Biochemist: How does the starting antibody Fv sit on its target, a ParE-like toxin of a type II toxin-antitoxin system from Caenispirillum bisanense?

The target sequence is: MTHLVALPRFQKAAKKMRPAEKAALHDAIRAVVADPAVGDMKVGDLAGTRVHKYRYQATQMLLAYSVSDDGGTITLQAIGTHENFYRDLKRD

The starting design is: VH: EVQLVESGGGLVQPGGSLRLSCAASGFTISSFDMHWVRQAPGKGLEWVSAILGDSGSTYYADSVKGRFTISRDNSKNTLYLQMNSLRAEDTAVYYCAREDRDDDGPYDGTFVWGQGTLVTVSS VL: DIQMTQSPSSLSASVGDRVTITCQASQDIIYALNWYQQKPGKAPKLLIYDADELETGVPSRFSGSGSGTDFTFTISSLQPEDIATYYCQQMLLFPWTFGQGTKVEIK

Predicted complex (target, then binder):
Amino acid sequence: MTHLVALPRFQKAAKKMRPAEKAALHDAIRAVVADPAVGDMKVGDLAGTRVHKYRYQATQMLLAYSVSDDGGTITLQAIGTHENFYRDLKRD
Amino acid sequence: EVQLVESGGGLVQPGGSLRLSCAASGFTISSFDMHWVRQAPGKGLEWVSAILGDSGSTYYADSVKGRFTISRDNSKNTLYLQMNSLRAEDTAVYYCAREDRDDDGPYDGTFVWGQGTLVTVSS
Amino acid sequence: DIQMTQSPSSLSASVGDRVTITCQASQDIIYALNWYQQKPGKAPKLLIYDADELETGVPSRFSGSGSGTDFTFTISSLQPEDIATYYCQQMLLFPWTFGQGTKVEIK
């Protein structure tokens, strides 16, 4: 059974979302749980992080997560819509 | 006014079949996620199935997979639950529910329940 | 599946008392938690959604708090009409799961 953990940054971002944004996020999280390899694996400073892209209305959203070596834990790291998402992700 | 009216419940023998209906009024059923939730007599709530408004994707509790089918008829604005191979443990009041995942349009409830229909599976 | 554990299973309190019910998820559900009230013979009624948002038309004596795995539902001043069974429910992952319920009585 896959186990979810959400980092404080992720929880804080999700708390601010409107209902329709949260619904799209829930669908994206369900997709990641169904297939942890769905997100593109990042390299360099972000090695070990996957980013899953999904749509919310006309906006492309980015969901950063990592998968434990045994595949049993998915850590939700960040969500955002722009290039600063990757910079913020690197700072943590 | 948003209303959900379930029908089609009744007494059925184990191994039998039954189709529940949920007539929706005051909203377009295909615009919302729709759910079936059941409650055995004297027991808690158990989620059964969902059909998503935008994708039409369906989901089921493990206890009913392969036996129950959720569907909708948009021309009749009606949600269905086809229940096959019924078992005694399927005895419950079955509620349909509408989930509003959108903050657009007039407010009419974030999660709205029907009044339920009783299914009794007994020999 | 995500297990939802409510505590207590039942309670008895006087009119005007503060009532607190807790709900624990077996894994992180962020804010994806609803609270329902169900009176005997009636359908459940949504009170709180997304852990702490009050549904329209619900009296302000009801509130919710928490995030992650630990959530609290509070009635600030219990009224006679609040006799019911209360359920928490996670809505993050399918299958959706409910707590076992908390029966609230007036003593």

Structural biologist: The structures and binding outcomes here are all predictions, with no measurements behind them. HC and LC mark the binder's heavy and light chains, and numbering runs sequentially along each chain. The LC loops cover the target's N-terminal strand and neighbouring helices, while HC Arg101 and HC Asp103 form salt bridges with target Asp27 and Arg18, respectively.

Biochemist: What happens with HC p.Leu52Lys and HC p.Asp100Arg?

Structural biologist: Neither original residue touches the target consistently. This mutant is predicted to bind more tightly and becomes the working design. HC Lys52 forms a salt bridge with target Asp27, though near positively charged target Arg30. HC Arg100 makes no lasting contact, and HC Arg101 leaves target Ala23. The new bridge may explain the gain, but neither substitution is tested alone.

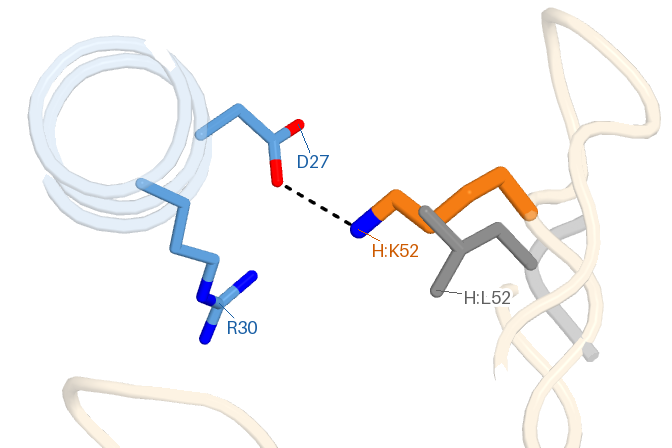
HC p.Leu52Lys, with the old side chain gray, the new one orange, and target Asp27 and Arg30 blue. Only one of the repeated predictions is pictured each time, with dashes for its possible hydrogen bonds; a bond that most other predictions lack is treated as absent in the text.

Biochemist: And LC p.Ala32His?

Structural biologist: The alanine just grazes target His26. Predicted affinity decreases sharply, so alanine stays. No reliable binding arrangement emerges; perhaps an imidazole ring is too bulky here.

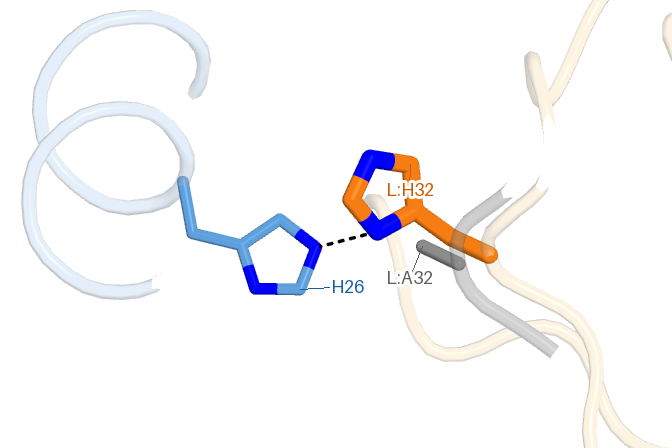
LC p.Ala32His beside target His26.

Biochemist: What about LC p.Glu53Met with LC p.Leu93Ile?

Structural biologist: LC Glu53 has no regular partner, while LC Leu93 rests against target Leu4 and Arg30. The mutant is expected to be a much weaker binder and is dropped. Its placement is uncertain. Branching nearer the backbone might spoil the packing at LC 93, though the lost charge could also matter.

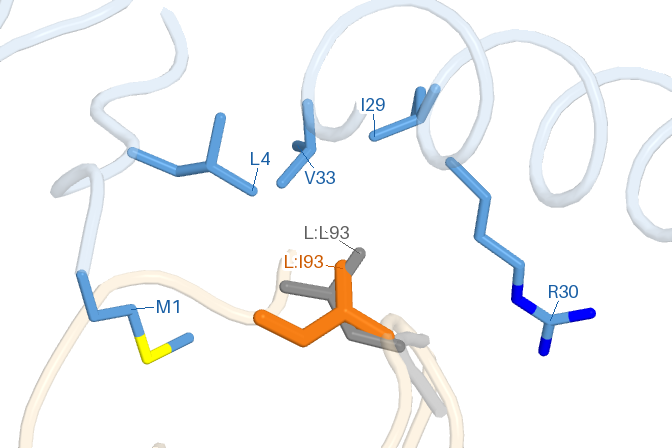
LC p.Leu93Ile near target Leu4, Arg30 and Val33.

Biochemist: How do LC p.Ile30Ala, p.Asp50Gly and p.Asp52Asn fare together?

Structural biologist: The isoleucine lies against target Phe10 and Gln11, and the aspartates pair with target Lys22 and Lys15, respectively. The combination is expected to hurt badly and is not kept. There is no dependable model of the complex, plausibly because hydrophobic packing and charge pairing are removed at once.

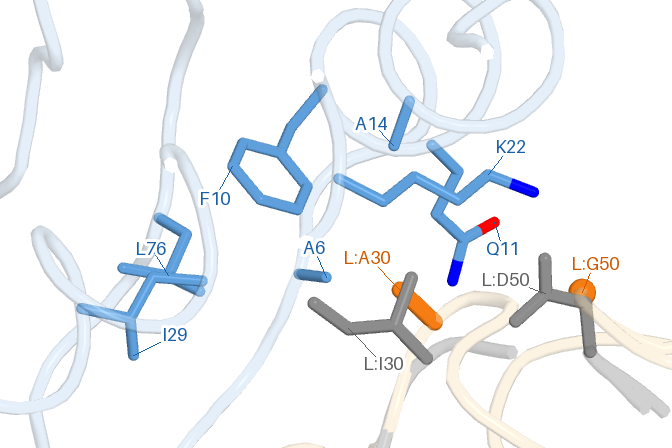
LC p.Ile30Ala and p.Asp50Gly with target Phe10, Gln11 and Lys22.

Biochemist: And HC p.Arg101Asp plus LC p.Gln27Tyr?

Structural biologist: The arginine bridges to target Asp27; the glutamine touches target His3 and hydrogen-bonds to the backbone of target Leu4. This mutant is predicted to bind far more weakly, leaving the working design unchanged. Its contacts cannot be trusted, but repulsion from target Asp27 or loss of the glutamine's hydrogen bond could contribute.

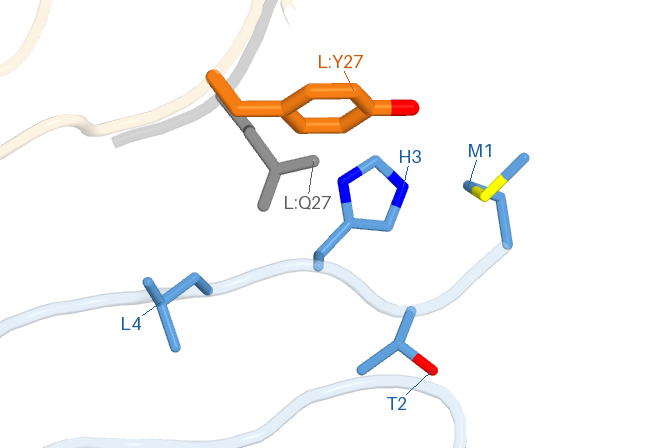
LC p.Gln27Tyr beside target His3 and Leu4.

Biochemist: What comes of HC p.Asp103Ser with LC p.Asp52Glu and LC p.Leu92Val?

Structural biologist: HC Asp103 pairs with target Arg18 and contacts target Pro19 and the Ala20 backbone. LC Asp52 pairs with target Lys15. LC Leu92 nestles against target His26 and Ile29, its backbone hydrogen-bonding to target Arg30. The modelled interface deteriorates, so these are discarded. LC Glu52 keeps its bridge, but HC Ser103 loses its charge pairing, and the shorter LC Val92 no longer reaches target His26. Either loss could be responsible.

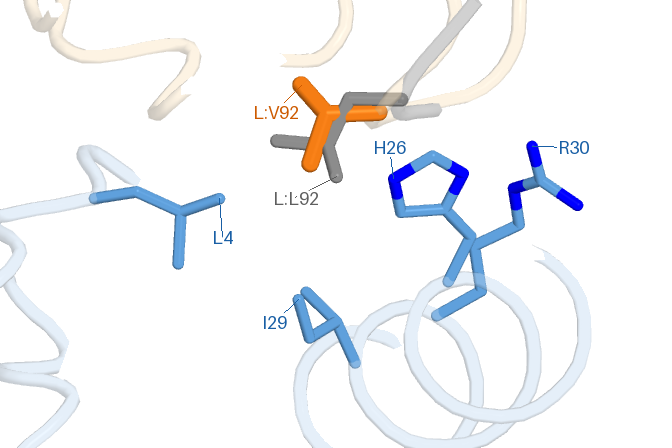
LC p.Leu92Val with target His26, Ile29 and Arg30.

Biochemist: What of HC p.Arg101Glu, LC p.Tyr31Phe and LC p.Phe94Met?

Structural biologist: The arginine pairs with target Asp27, the tyrosine leans on target Gln11 and Lys15, and the phenylalanine on target Arg30. Predicted affinity decreases steeply, and none is retained. With no credible complex, the cause is unclear, although another acid near target Asp27 is a suspect.

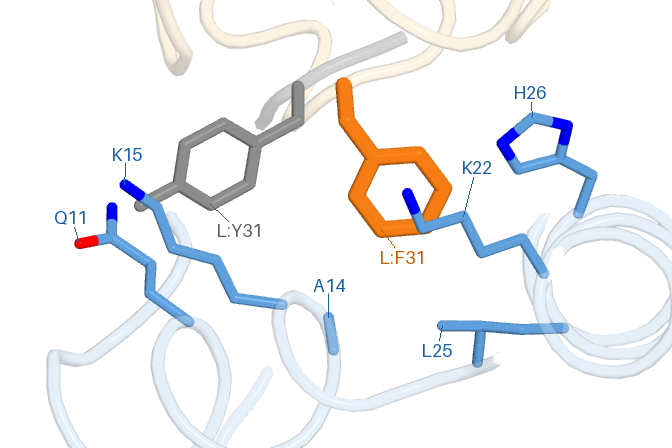
LC p.Tyr31Phe among target Gln11, Lys15, Lys22 and His26.

Biochemist: And HC p.Arg101Trp with LC p.Leu92Gln?

Structural biologist: These replace the same arginine, paired with target Asp27, and the leucine against target His26 and Ile29. A far weaker binder is expected, so the working design stands. The binding geometry is unresolved. A polar amide may suit the leucine's site poorly, but tryptophan's bulk cannot be excluded.

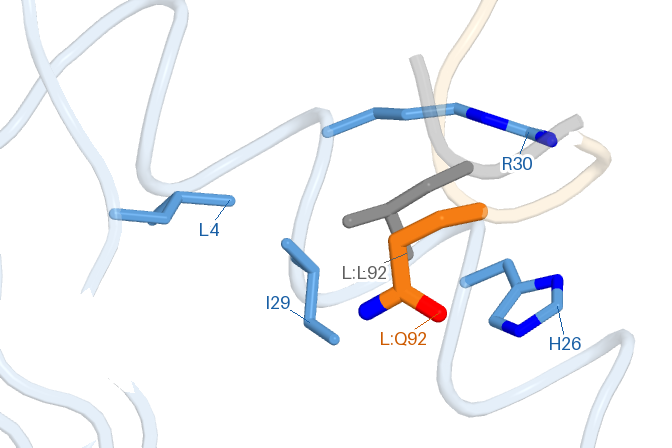
LC p.Leu92Gln, overlaid on the earlier design's pose, with target His26, Ile29 and Arg30.

Biochemist: How about LC p.Ala32Asp, p.Met91Asp and p.Phe94Asp?

Structural biologist: The alanine brushes target His26, while the methionine's backbone and the phenylalanine both engage target Arg30. The set is expected to hurt greatly and is left behind. It yields no convincing placement. Burying clustered carboxylates may cost more than attraction to the arginine repays.

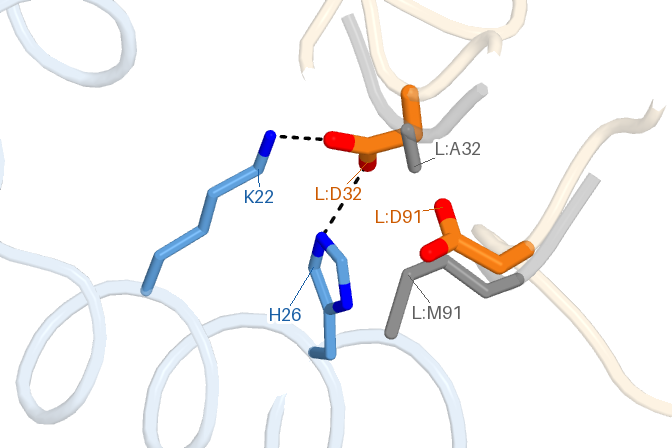
LC p.Met91Asp and p.Ala32Asp near target Lys22 and His26.

Biochemist: What does LC p.Asp52Glu do alongside LC p.Leu93Val?

Structural biologist: The aspartate pairs with target Lys15, and the leucine contacts target Leu4 and Arg30. The mutant is predicted to bind much more weakly and is set aside. Its contacts are uncertain, but glutamate preserves the bridge in the earlier mutant, so suspicion falls on valine, which is beta-branched like isoleucine.

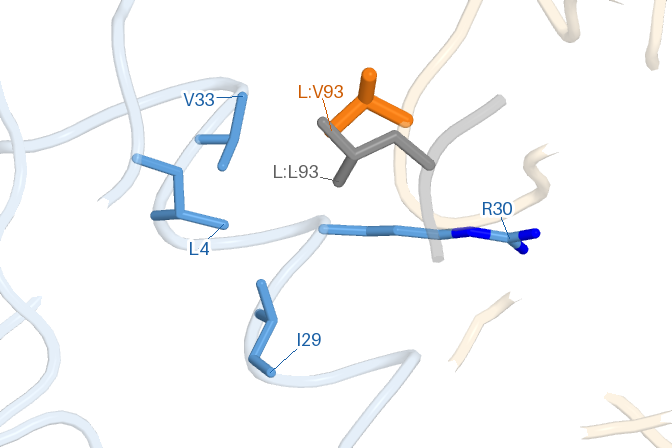
LC p.Leu93Val with target Leu4, Arg30 and Val33.

Biochemist: And HC p.Arg101Tyr alone?

Structural biologist: That removes the arginine's salt bridge to target Asp27. Predicted affinity increases, and this becomes the working design. The tyrosine settles against target Ala20. HC Asp102 now packs against target Arg18, and HC Asp104 takes over the bridge to it from HC Asp103. The arginine seems dispensable, perhaps because HC Lys52 already serves target Asp27; ring packing and loop rearrangement may supply the gain.

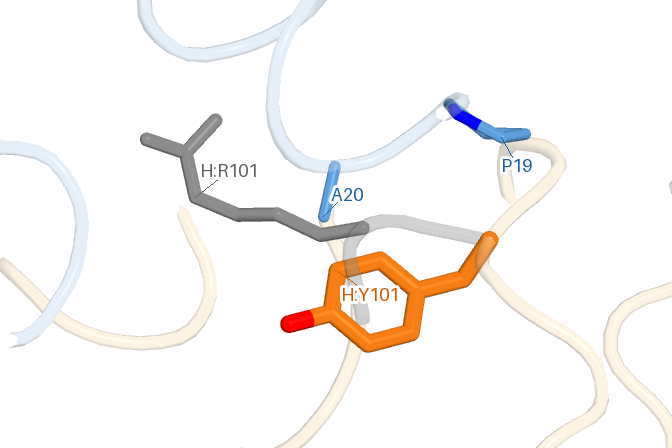
HC p.Arg101Tyr near target Pro19 and Ala20, with the old binder overlaid on the new pose.

Biochemist: What about LC p.Ala32Val, p.Met91Pro and p.Phe94Tyr?

Structural biologist: The alanine skims target His26, the methionine's backbone hydrogen-bonds to target Arg30, and the phenylalanine lies against that arginine. The modelled interface improves, so all three join the working design. LC Val32 packs more fully against target His26, while proline and tyrosine preserve their predecessors' contacts. HC Asp108 gains a hydrogen bond to target His26 and a bridge to target Arg30, and HC Tyr107 meets target Pro19, although HC Tyr101 and HC Asp102 let go of target Ala20 and Arg18. Snugger packing and a shifted HC loop probably contribute, but no single substitution can be credited.

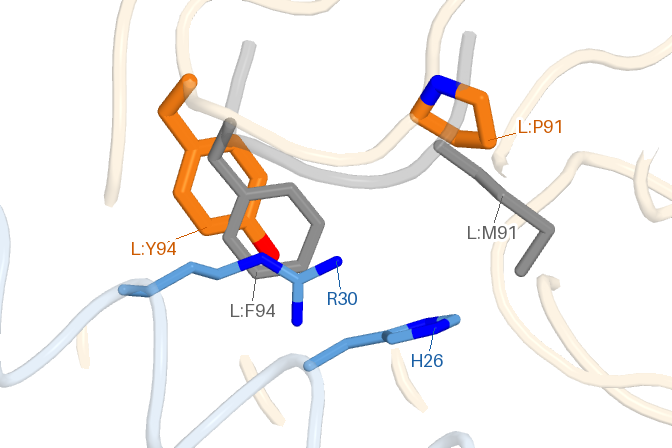
LC p.Met91Pro and p.Phe94Tyr with target His26 and Arg30.

Biochemist: How do HC p.Asp104Asn and HC p.Phe111Trp fare?

Structural biologist: The aspartate now only brushes target Arg18, Pro19 and Ala20; the phenylalanine has no persistent target contact. The pair is expected to hurt and is not adopted. Neither new residue engages the target steadily. HC Asp108 loses its bonds to target His26 and Arg30, and HC Asp33 approaches like-charged target Asp27, suggesting an indirect effect.

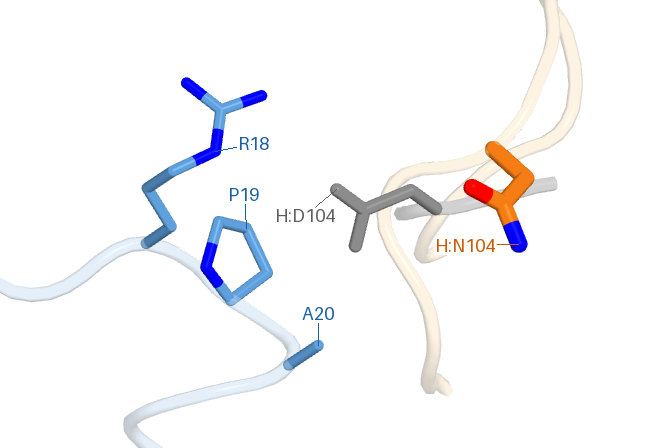
HC p.Asp104Asn near target Arg18, Pro19 and Ala20.

Biochemist: And LC p.Leu92Arg?

Structural biologist: The leucine still sits against target His26 and Ile29, with its backbone bonded to target Arg30. Predicted affinity decreases drastically, so leucine remains. No trustworthy arrangement is found. A long cation probably fits poorly in a largely nonpolar site beside target Arg30.

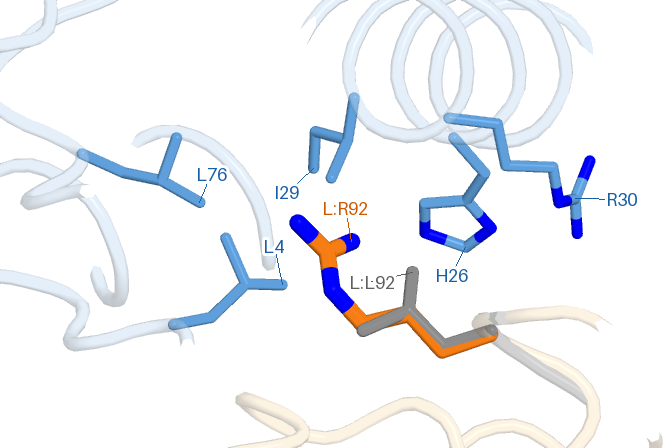
LC p.Leu92Arg, overlaid on the earlier design's pose, with target Leu4, His26, Ile29 and Arg30.

Biochemist: What happens with HC p.Tyr107Trp and LC p.Trp96Tyr?

Structural biologist: HC Tyr107 rests on target Pro19, and LC Trp96 lightly touches target Arg30. This mutant is expected to be a weaker binder and is passed over. HC Trp107 spreads across target Pro19, Ala20 and Ala23, while LC Tyr96 keeps the glancing contact, so the contacts do not explain the decline.

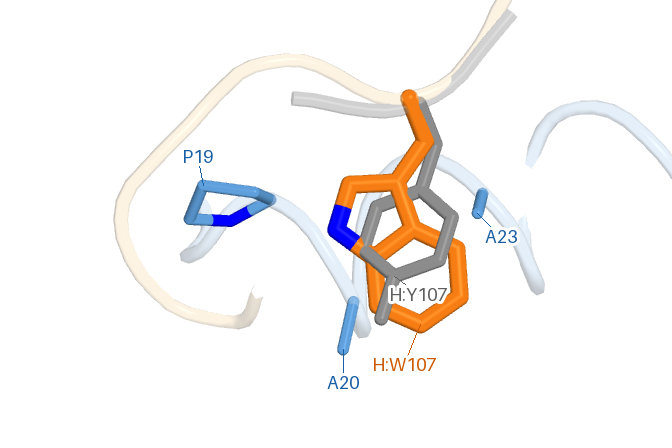
HC p.Tyr107Trp with target Pro19, Ala20 and Ala23.

Biochemist: And LC p.Val32Ser?

Structural biologist: The valine presses against target His26. The modelled interface deteriorates, and valine is kept. Serine hydrogen-bonds to that histidine, while LC Ile30 and LC Tyr31 shift, the latter losing target Ala14 and Lys22. The hydrogen bond apparently does not repay the lost packing.

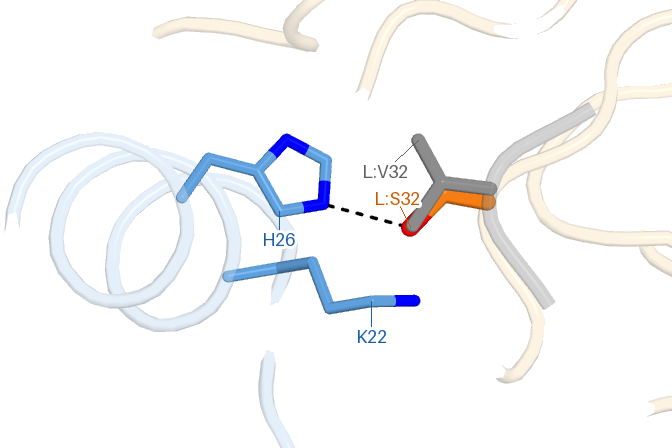
LC p.Val32Ser beside target Lys22 and His26.

Biochemist: Which design comes out best overall?

Structural biologist: The one carrying HC p.Leu52Lys, p.Asp100Arg and p.Arg101Tyr with LC p.Ala32Val, p.Met91Pro and p.Phe94Tyr. It is predicted to bind far more tightly than the start, with a confidently modelled interface.

Its sequence is: VH: EVQLVESGGGLVQPGGSLRLSCAASGFTISSFDMHWVRQAPGKGLEWVSAIKGDSGSTYYADSVKGRFTISRDNSKNTLYLQMNSLRAEDTAVYYCARERYDDDGPYDGTFVWGQGTLVTVSS VL: DIQMTQSPSSLSASVGDRVTITCQASQDIIYVLNWYQQKPGKAPKLLIYDADELETGVPSRFSGSGSGTDFTFTISSLQPEDIATYYCQQPLLYPWTFGQGTKVEIK

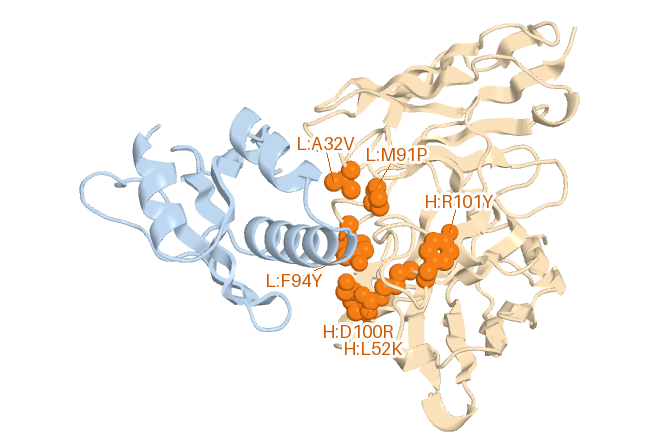
The whole final complex, with the target pale blue, the binder pale orange, and side chains that differ from the start as orange spheres.

Biochemist: So what does this target want from a binder?

Structural biologist: The predictions favor well-fitted nonpolar packing: valine at LC 32 against target His26, leucine at LC 92 against target His26 and Ile29, and leucine at LC 93 against target Leu4 and Val33. Target Arg30 takes backbone hydrogen bonds from LC 91 and 92, an aromatic ring at LC 94, and an acid at HC 108.

Around that core, they favor complementary charges: HC Lys52 for target Asp27, LC Asp50 for target Lys22, and LC Asp52 and Glu53 for target Lys15. LC Gln27 and Asp28 hydrogen-bond to the target strand's backbone, while LC Ile30, LC Tyr31 and HC Tyr107 add packing. With HC Lys52 present, tyrosine is preferred to arginine at HC 101.

They argue against histidine or serine at LC 32 and arginine at LC 92. Beta-branching at LC 93, acids at HC 101, clustered acids in the core and removal of the lysine-facing acids also look unfavorable, though that evidence comes only from combined substitutions.